# Nanobody mutations at a helix and strand of a Brachyspira protein

The binder, a nanobody, covered a helix and a neighboring β-strand of the putative Se/S carrier protein-like domain-containing protein from Brachyspira, a surface mixing aliphatic and charged side chains. All structures and effects on binding were computed, not measured.

Target sequence: MTKSFCYLKTPRDLIKAEKILSDAGIEVIVRPAPEPIFGVCNMAIDIKDNDKVYIVSLLEAAGLVVLIKDSE

Starting nanobody: EVQLLESGGGEVQPGGSLRLSCAASGFTLSRYFMSWYRQAPGKQREWVSTIISPTNTKYAESVKGRFTISRDNAKNTLYLQMSSLRAEDTAVYYCAKIFWIIVSTSNIDAEANYWGQGTLVTVKP

In silico complex, binder last:
């Protein structure tokens, strides 16, 4: 199964995202970013492919800028 | 093997309509963000539309209100319904599988890892 990563711009945004996702019943695993990406915090949330559409919807509704990257 | 096959292009008069299809194989289309792009002769490829979910679709300003992106999960097929076509819509249209996307309420920035071969849409002057 393809793994994807969710990035936020700042550590504060990441903490907010973690709470939103956790409150929605989504498993949240925060790890060091597998590679540096300019403009986002150096930690990322591991996400399942099945969750990424829902995650984008939740975080976008909360006013967060969300970066999703598939592992390729 | 991931494959994307566009169809439905053709020649139309200004104000006409066309529906483009993109048959996907080698992956489940609904698990990924999918986009349409187009490239007019002598111009750079430009973004047209992205589907995030059936209720969350994004459009370039130049096509907003005229084009509708959709998908049929049972057929693993992406669609672009085009209406009120204009001469400037003449282009080769490409279906794309997105592997990298930035989403905000007002903006999309995306990068594709797979492209179809394209289907030509010609709007007569």
């Amino acid at each position: 199964m393809t793994k994807s990563f969710c990035y936020l711009k700042t550590p504060r945004d990441l903490i907010k995202a973690e709470k939103i996702l956790s409150d929605a019943g989504i498993e949240v695993i925060v790890r060091p970013a597998p590679e540096p990406i300019f403009g986002v915090c150096n930690m990322a949330i591991d996400i399942k492919d099945n969750d990424k559409v829902y995650i984008v919807s939740l975080l976008e509704a909360a006013g967060l800028v969300v970066l999703i990257k598939d592992s390729e | 093997e991931v494959q994307l096959l566009e169809s439905g292009g053709g020649e139309v008069q200004p104000g006409g309509s066309l529906r483009l299809s993109c048959a996907a194989s080698g992956f489940t289309l609904s698990r990924y963000f999918m986009s349409w792009y187009r490239q007019a002769p002598g111009k750079q490829r430009e973004w047209v539309s992205t589907i995030i979910s059936p209720t969350n679709t994004k459009y370039a300003e130049s096509v907003k209100g005229r084009f509708t992106i959709s998908r049929d999960n049972a057929k693993n097929t992406l669609y672009l319904q085009m209406s009120s076509l204009r001469a400037e819509d003449t282009a080769v249209y490409y279906c794309a599988k997105i592997f990298w996307i930035i989403v905000s309420t007002s903006n999309i920035d995306a990068e594709a890892n797979y492209w179809g071969q394209g289907t030509l849409v010609t709007v007569k002057p």

Residues are numbered sequentially along each chain, not by an antibody scheme. In the starting model, the binder's CDR1 and CDR2 loops met the helix, while CDR3 residues F99, I101 and V103 formed backbone hydrogen bonds with target strand residues D70, I68 and V66, respectively. Each mutant was compared with its parent, the best design at that point. All mutations were in the binder.

## Along the strand and helix

I102L, in CDR3, was predicted to bind more tightly and became the parent. Isoleucine had rested against target L67, whereas leucine reached both V65 and L67. Moving the branch one carbon farther from the backbone probably helped it span this hydrophobic patch.

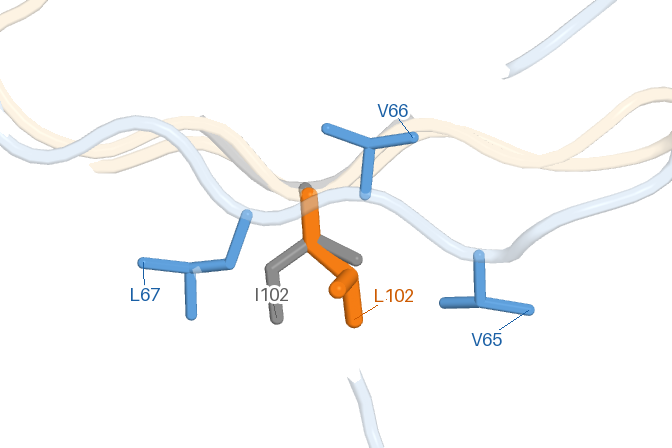
I102L beside target V65, V66 and L67, with the old side chain gray, the new one orange and target residues blue. Dashes in these pictures mark polar contacts in a single prediction; the text goes by what most predictions agree on, which may be fewer bonds.

N56Y, in CDR2, was disfavored by the calculation. Tyrosine kept a hydrogen bond to target E60 and added packing against S57 and E60, so the contacts did not explain the decline.

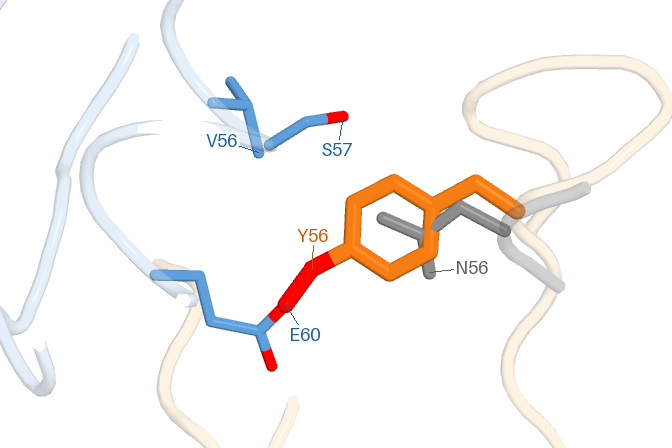
N56Y beside target V56, S57 and E60.

Y32P + W100P, in CDR1 and CDR3, came out far behind, with no reliably modelled complex. In the parent, Y32 had grazed target K52 and D70, and W100 had lain against target L67 and K69. Proline restricts the backbone and may have distorted either loop, but the mutations were not separated.

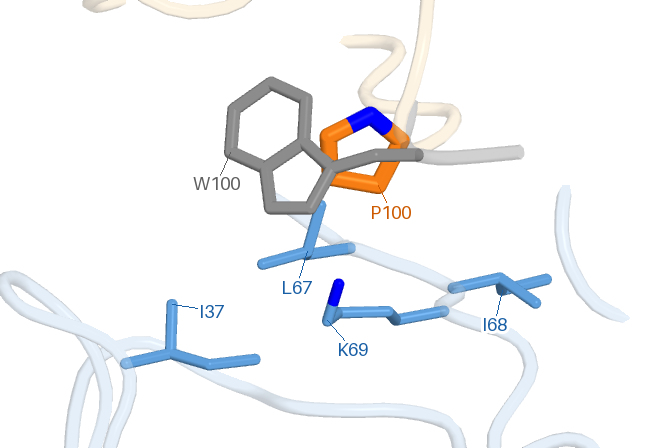
W100P beside target I37, L67, I68 and K69.

L102W was expected to reduce affinity. Tryptophan retained leucine's contacts with target V65 and L67 and added K9, V40 and V66. Despite its wider reach, the bulky ring may have fitted the patch less comfortably.

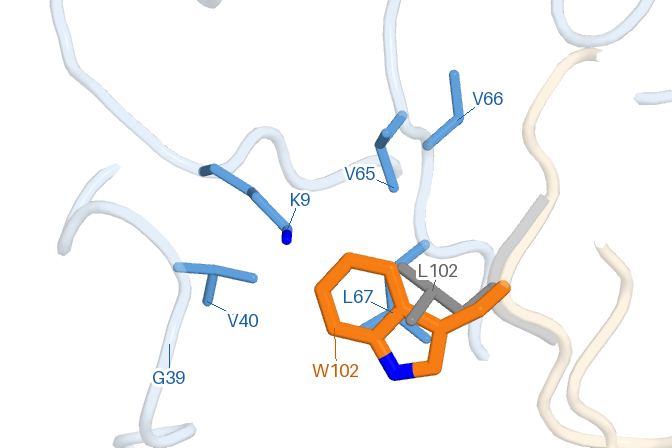
L102W among target K9, V40, V65, V66 and L67.

I52F + V103H, in CDR2 and CDR3, was strongly disfavored, and the binder could not be placed with confidence. Both original residues had contacted target V56, and V103 also met E60 and the V66 backbone. Larger rings may have crowded this region, although neither mutation could be blamed individually.

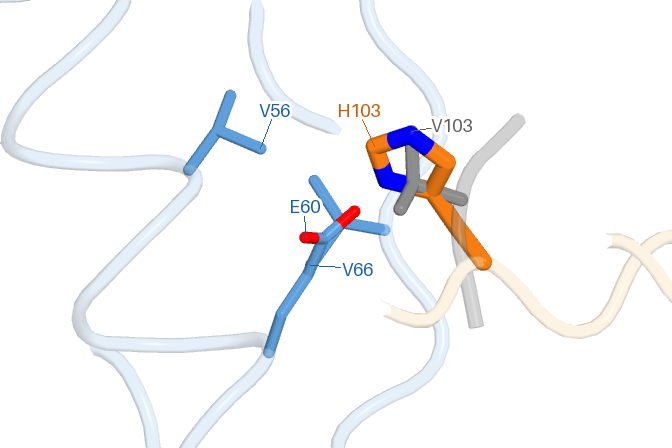
V103H beside target V56, E60 and V66.

## The interface rim and the CDR1 contacts

N113V, late in CDR3, fell far behind in the prediction. Asparagine had only brushed target E72, yet the mutant gave no dependable binding arrangement. So marginal a contact did not explain the loss; an effect on CDR3 conformation was one possibility.

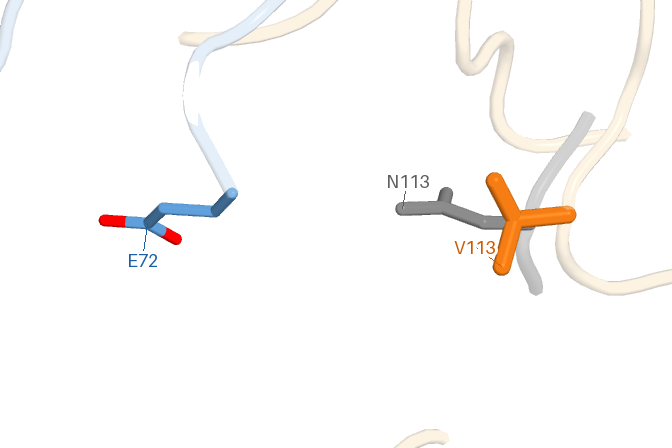
N113V near target E72.

Y32N was expected to enhance affinity and was carried forward. Tyrosine's glancing contacts with target K52 and D70 gave way to a hydrogen bond with K52, suggesting that a short polar group suited this charged site. Binder R31 meanwhile lost its backbone hydrogen bond to target K52 and settled against target N50.

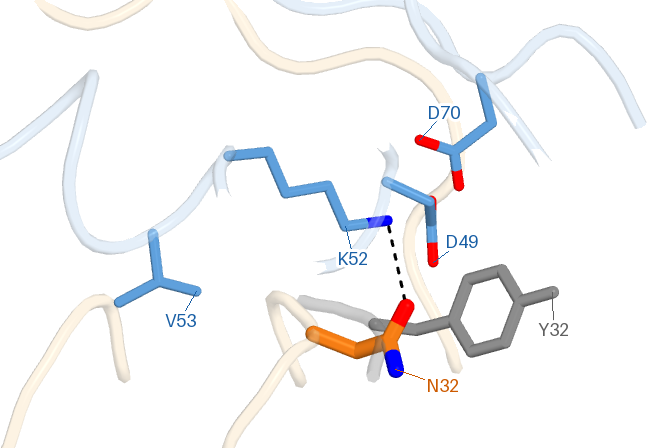
Y32N among target D49, K52, V53 and D70.

T55V, in CDR2, left predicted affinity essentially unchanged and was not kept. Neither residue made a persistent target contact, consistent with indifference to exchanging a hydroxyl for a methyl group.

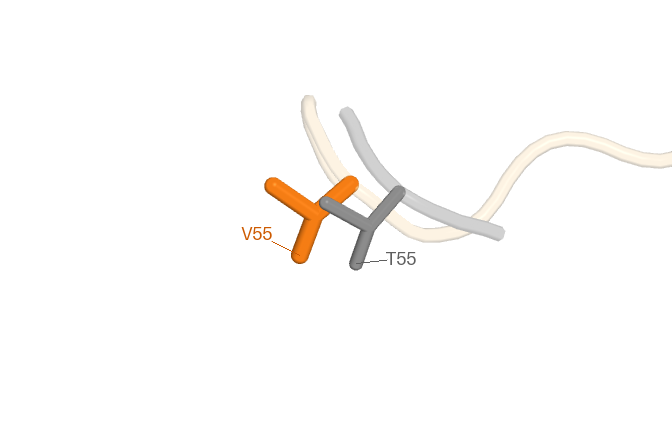
T55V, with no target residue near enough to be drawn.

F33W, in CDR1, was predicted to bind more weakly. Phenylalanine had contacted target K52, V53, V56 and I68, bridging helix and strand; tryptophan lost V53. Binder I101 also lost its packing on target I68, although binder N56 gained a hydrogen bond to target S57 and binder F99 reached target K69. The larger ring may have disturbed a close fit.

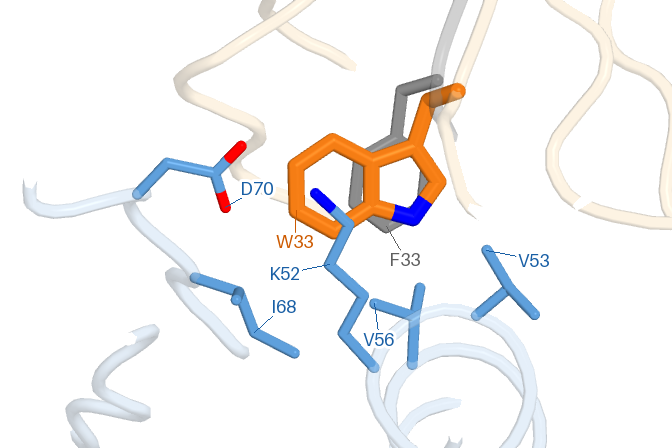
F33W among target K52, V53, V56 and I68.

S30D, in CDR1, came out level with the parent, which was retained. Both residues merely skimmed target V53, and the added charge had no evident partner.

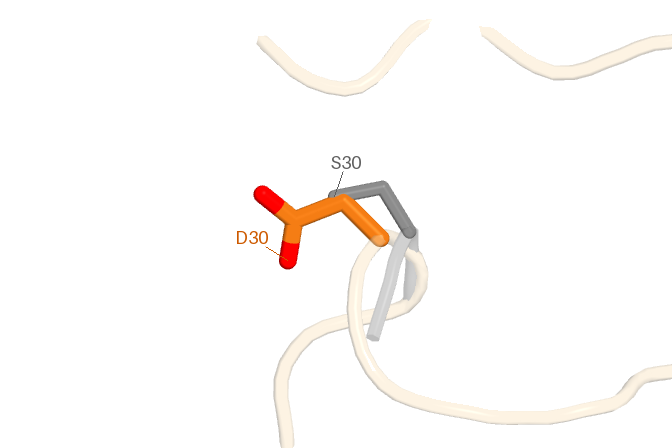
S30D, with no target residue close enough to appear.

F99W was neither favored nor disfavored and was set aside. Tryptophan preserved the packing and backbone hydrogen bond with target D70 and added contact with K69. Backbone pairing may have mattered more here than ring size.

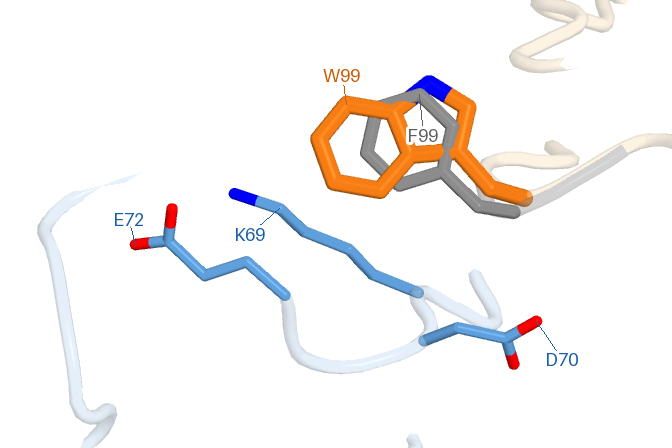
F99W beside target K69, D70 and E72.

F33M came out behind in the prediction. Methionine kept contact with target K52 and I68 but lost V53 and V56, while binder N56 gained a hydrogen bond to target S57. Together with F33W, this suggested that a phenyl ring matched the site better than a larger ring or a flexible chain.

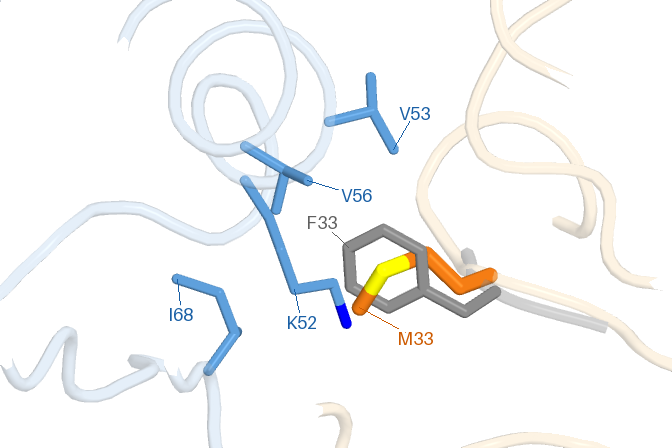
F33M among target K52, V53, V56 and I68.

## CDR3 and the start of the helix

L102I + N113Y was expected to reduce affinity sharply. Restoring isoleucine removed the contact with target V65, and tyrosine lacked asparagine's faint contact with target E72. Earlier single mutants suggested that both positions could have contributed, in unknown proportions.

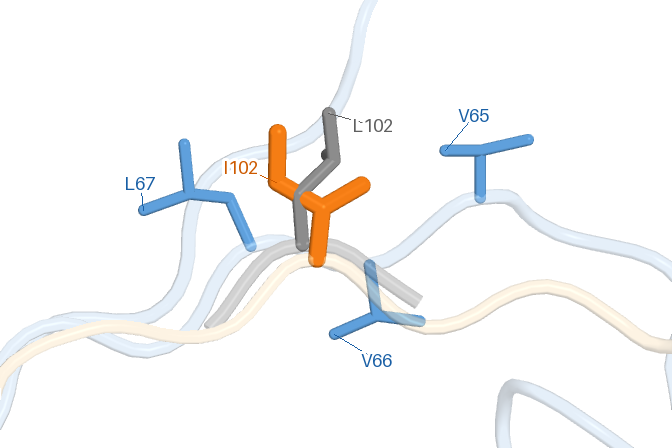
L102I beside target V65, V66 and L67.

R31S, in CDR1, was predicted to bind about as tightly as the parent and was not adopted. Arginine's packing against target N50 was replaced by marginal contacts with D49, N50, K52 and V53, implying that the long cationic side chain contributed little.

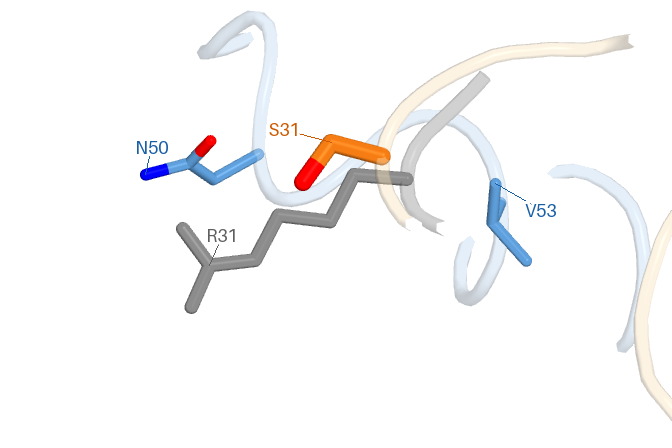
R31S near target N50 and V53.

W100Y + N113P was heavily disfavored by the calculation. Tyrosine, like tryptophan, lay against target L67 and K69, while proline lost the light touch on target E72 and binder R31 ceased packing against target N50. These modest changes did not account for the result. Given N113V, proline was a plausible but unproven cause.

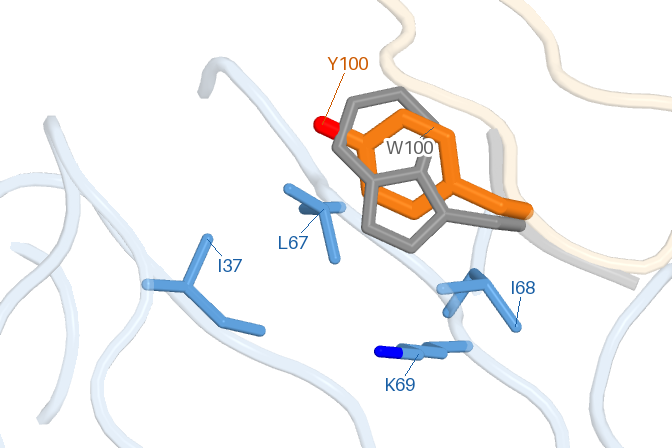
W100Y beside target I37, L67, I68 and K69.

W100F + I101L came out ahead in the prediction and became the parent. Phenylalanine still covered target L67 and K69, and leucine kept the backbone hydrogen bond to target I68 but not the packing. Binder F99 gained contact with target K69, whereas binder R31 and V103 lost target N50 and V56, respectively. The contacts offered no clear explanation, and neither mutation could be credited alone.

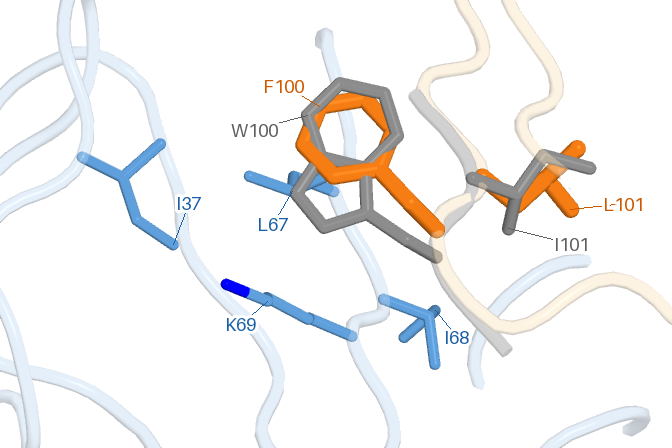
W100F + I101L beside target I37, L67, I68 and K69.

T105P, in CDR3, made no appreciable difference to computed affinity and was not retained. Threonine had grazed target G63; proline grazed G63 and V65, while binder L102 lost its packing on V65. This position, beyond the paired segment, apparently tolerated a constrained backbone.

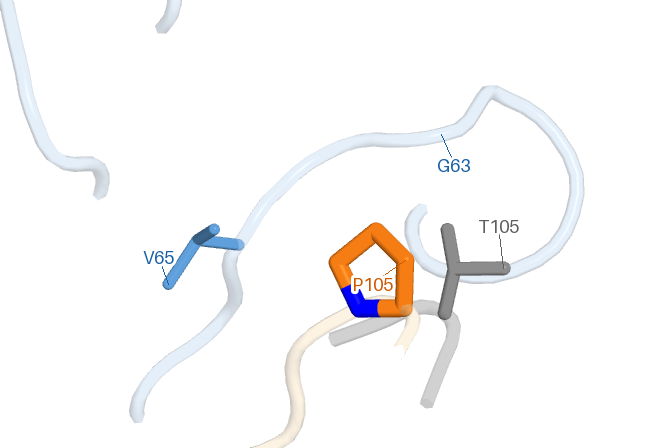
T105P near target G63 and V65.

## The whole interface

The best design carried Y32N + W100F + I101L + I102L. It was predicted to bind far more tightly than the starting nanobody, with a confidently modelled interface.

Final nanobody: EVQLLESGGGEVQPGGSLRLSCAASGFTLSRNFMSWYRQAPGKQREWVSTIISPTNTKYAESVKGRFTISRDNAKNTLYLQMSSLRAEDTAVYYCAKIFFLLVSTSNIDAEANYWGQGTLVTVKP

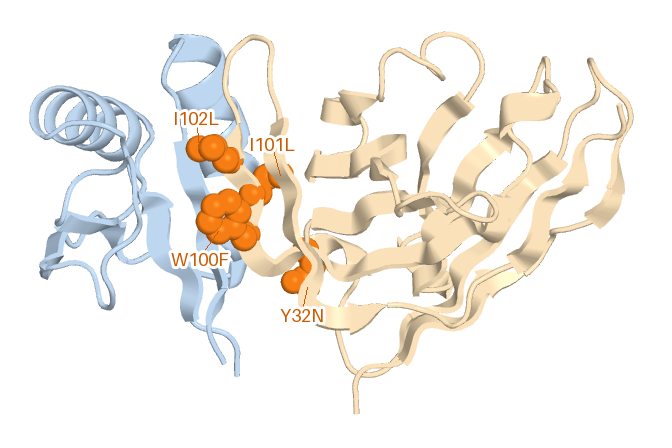
The final complex, with the target pale blue, the binder pale orange and side chains differing from the start as orange spheres.

The predictions favored a binder whose residues 99, 101 and 103 paired with the backbone of target D70, I68 and V66. Along this segment, the preferred design placed an aromatic ring at 100 over target L67 and K69, and leucine at 102, rather than isoleucine or tryptophan, across V65 and L67. Binder F100 and L101 were supported only as a pair, and position 99 accepted phenylalanine or tryptophan.

At the helix, the calculation favored phenylalanine at binder position 33 and a small polar asparagine at 32, hydrogen-bonded to target K52. Binder I52 covered target V56, while binder N56 and K58 engaged target E60 through a hydrogen bond and a salt bridge. The mutations tried at binder positions 30, 31, 55 and 105 were neutral.

The predictions argued against tryptophan or methionine at binder position 33, tyrosine at 56, paired prolines at 32 and 100, and paired rings at 52 and 103. They also favored keeping binder N113: although it scarcely met the target, every mutant that replaced it fell far behind.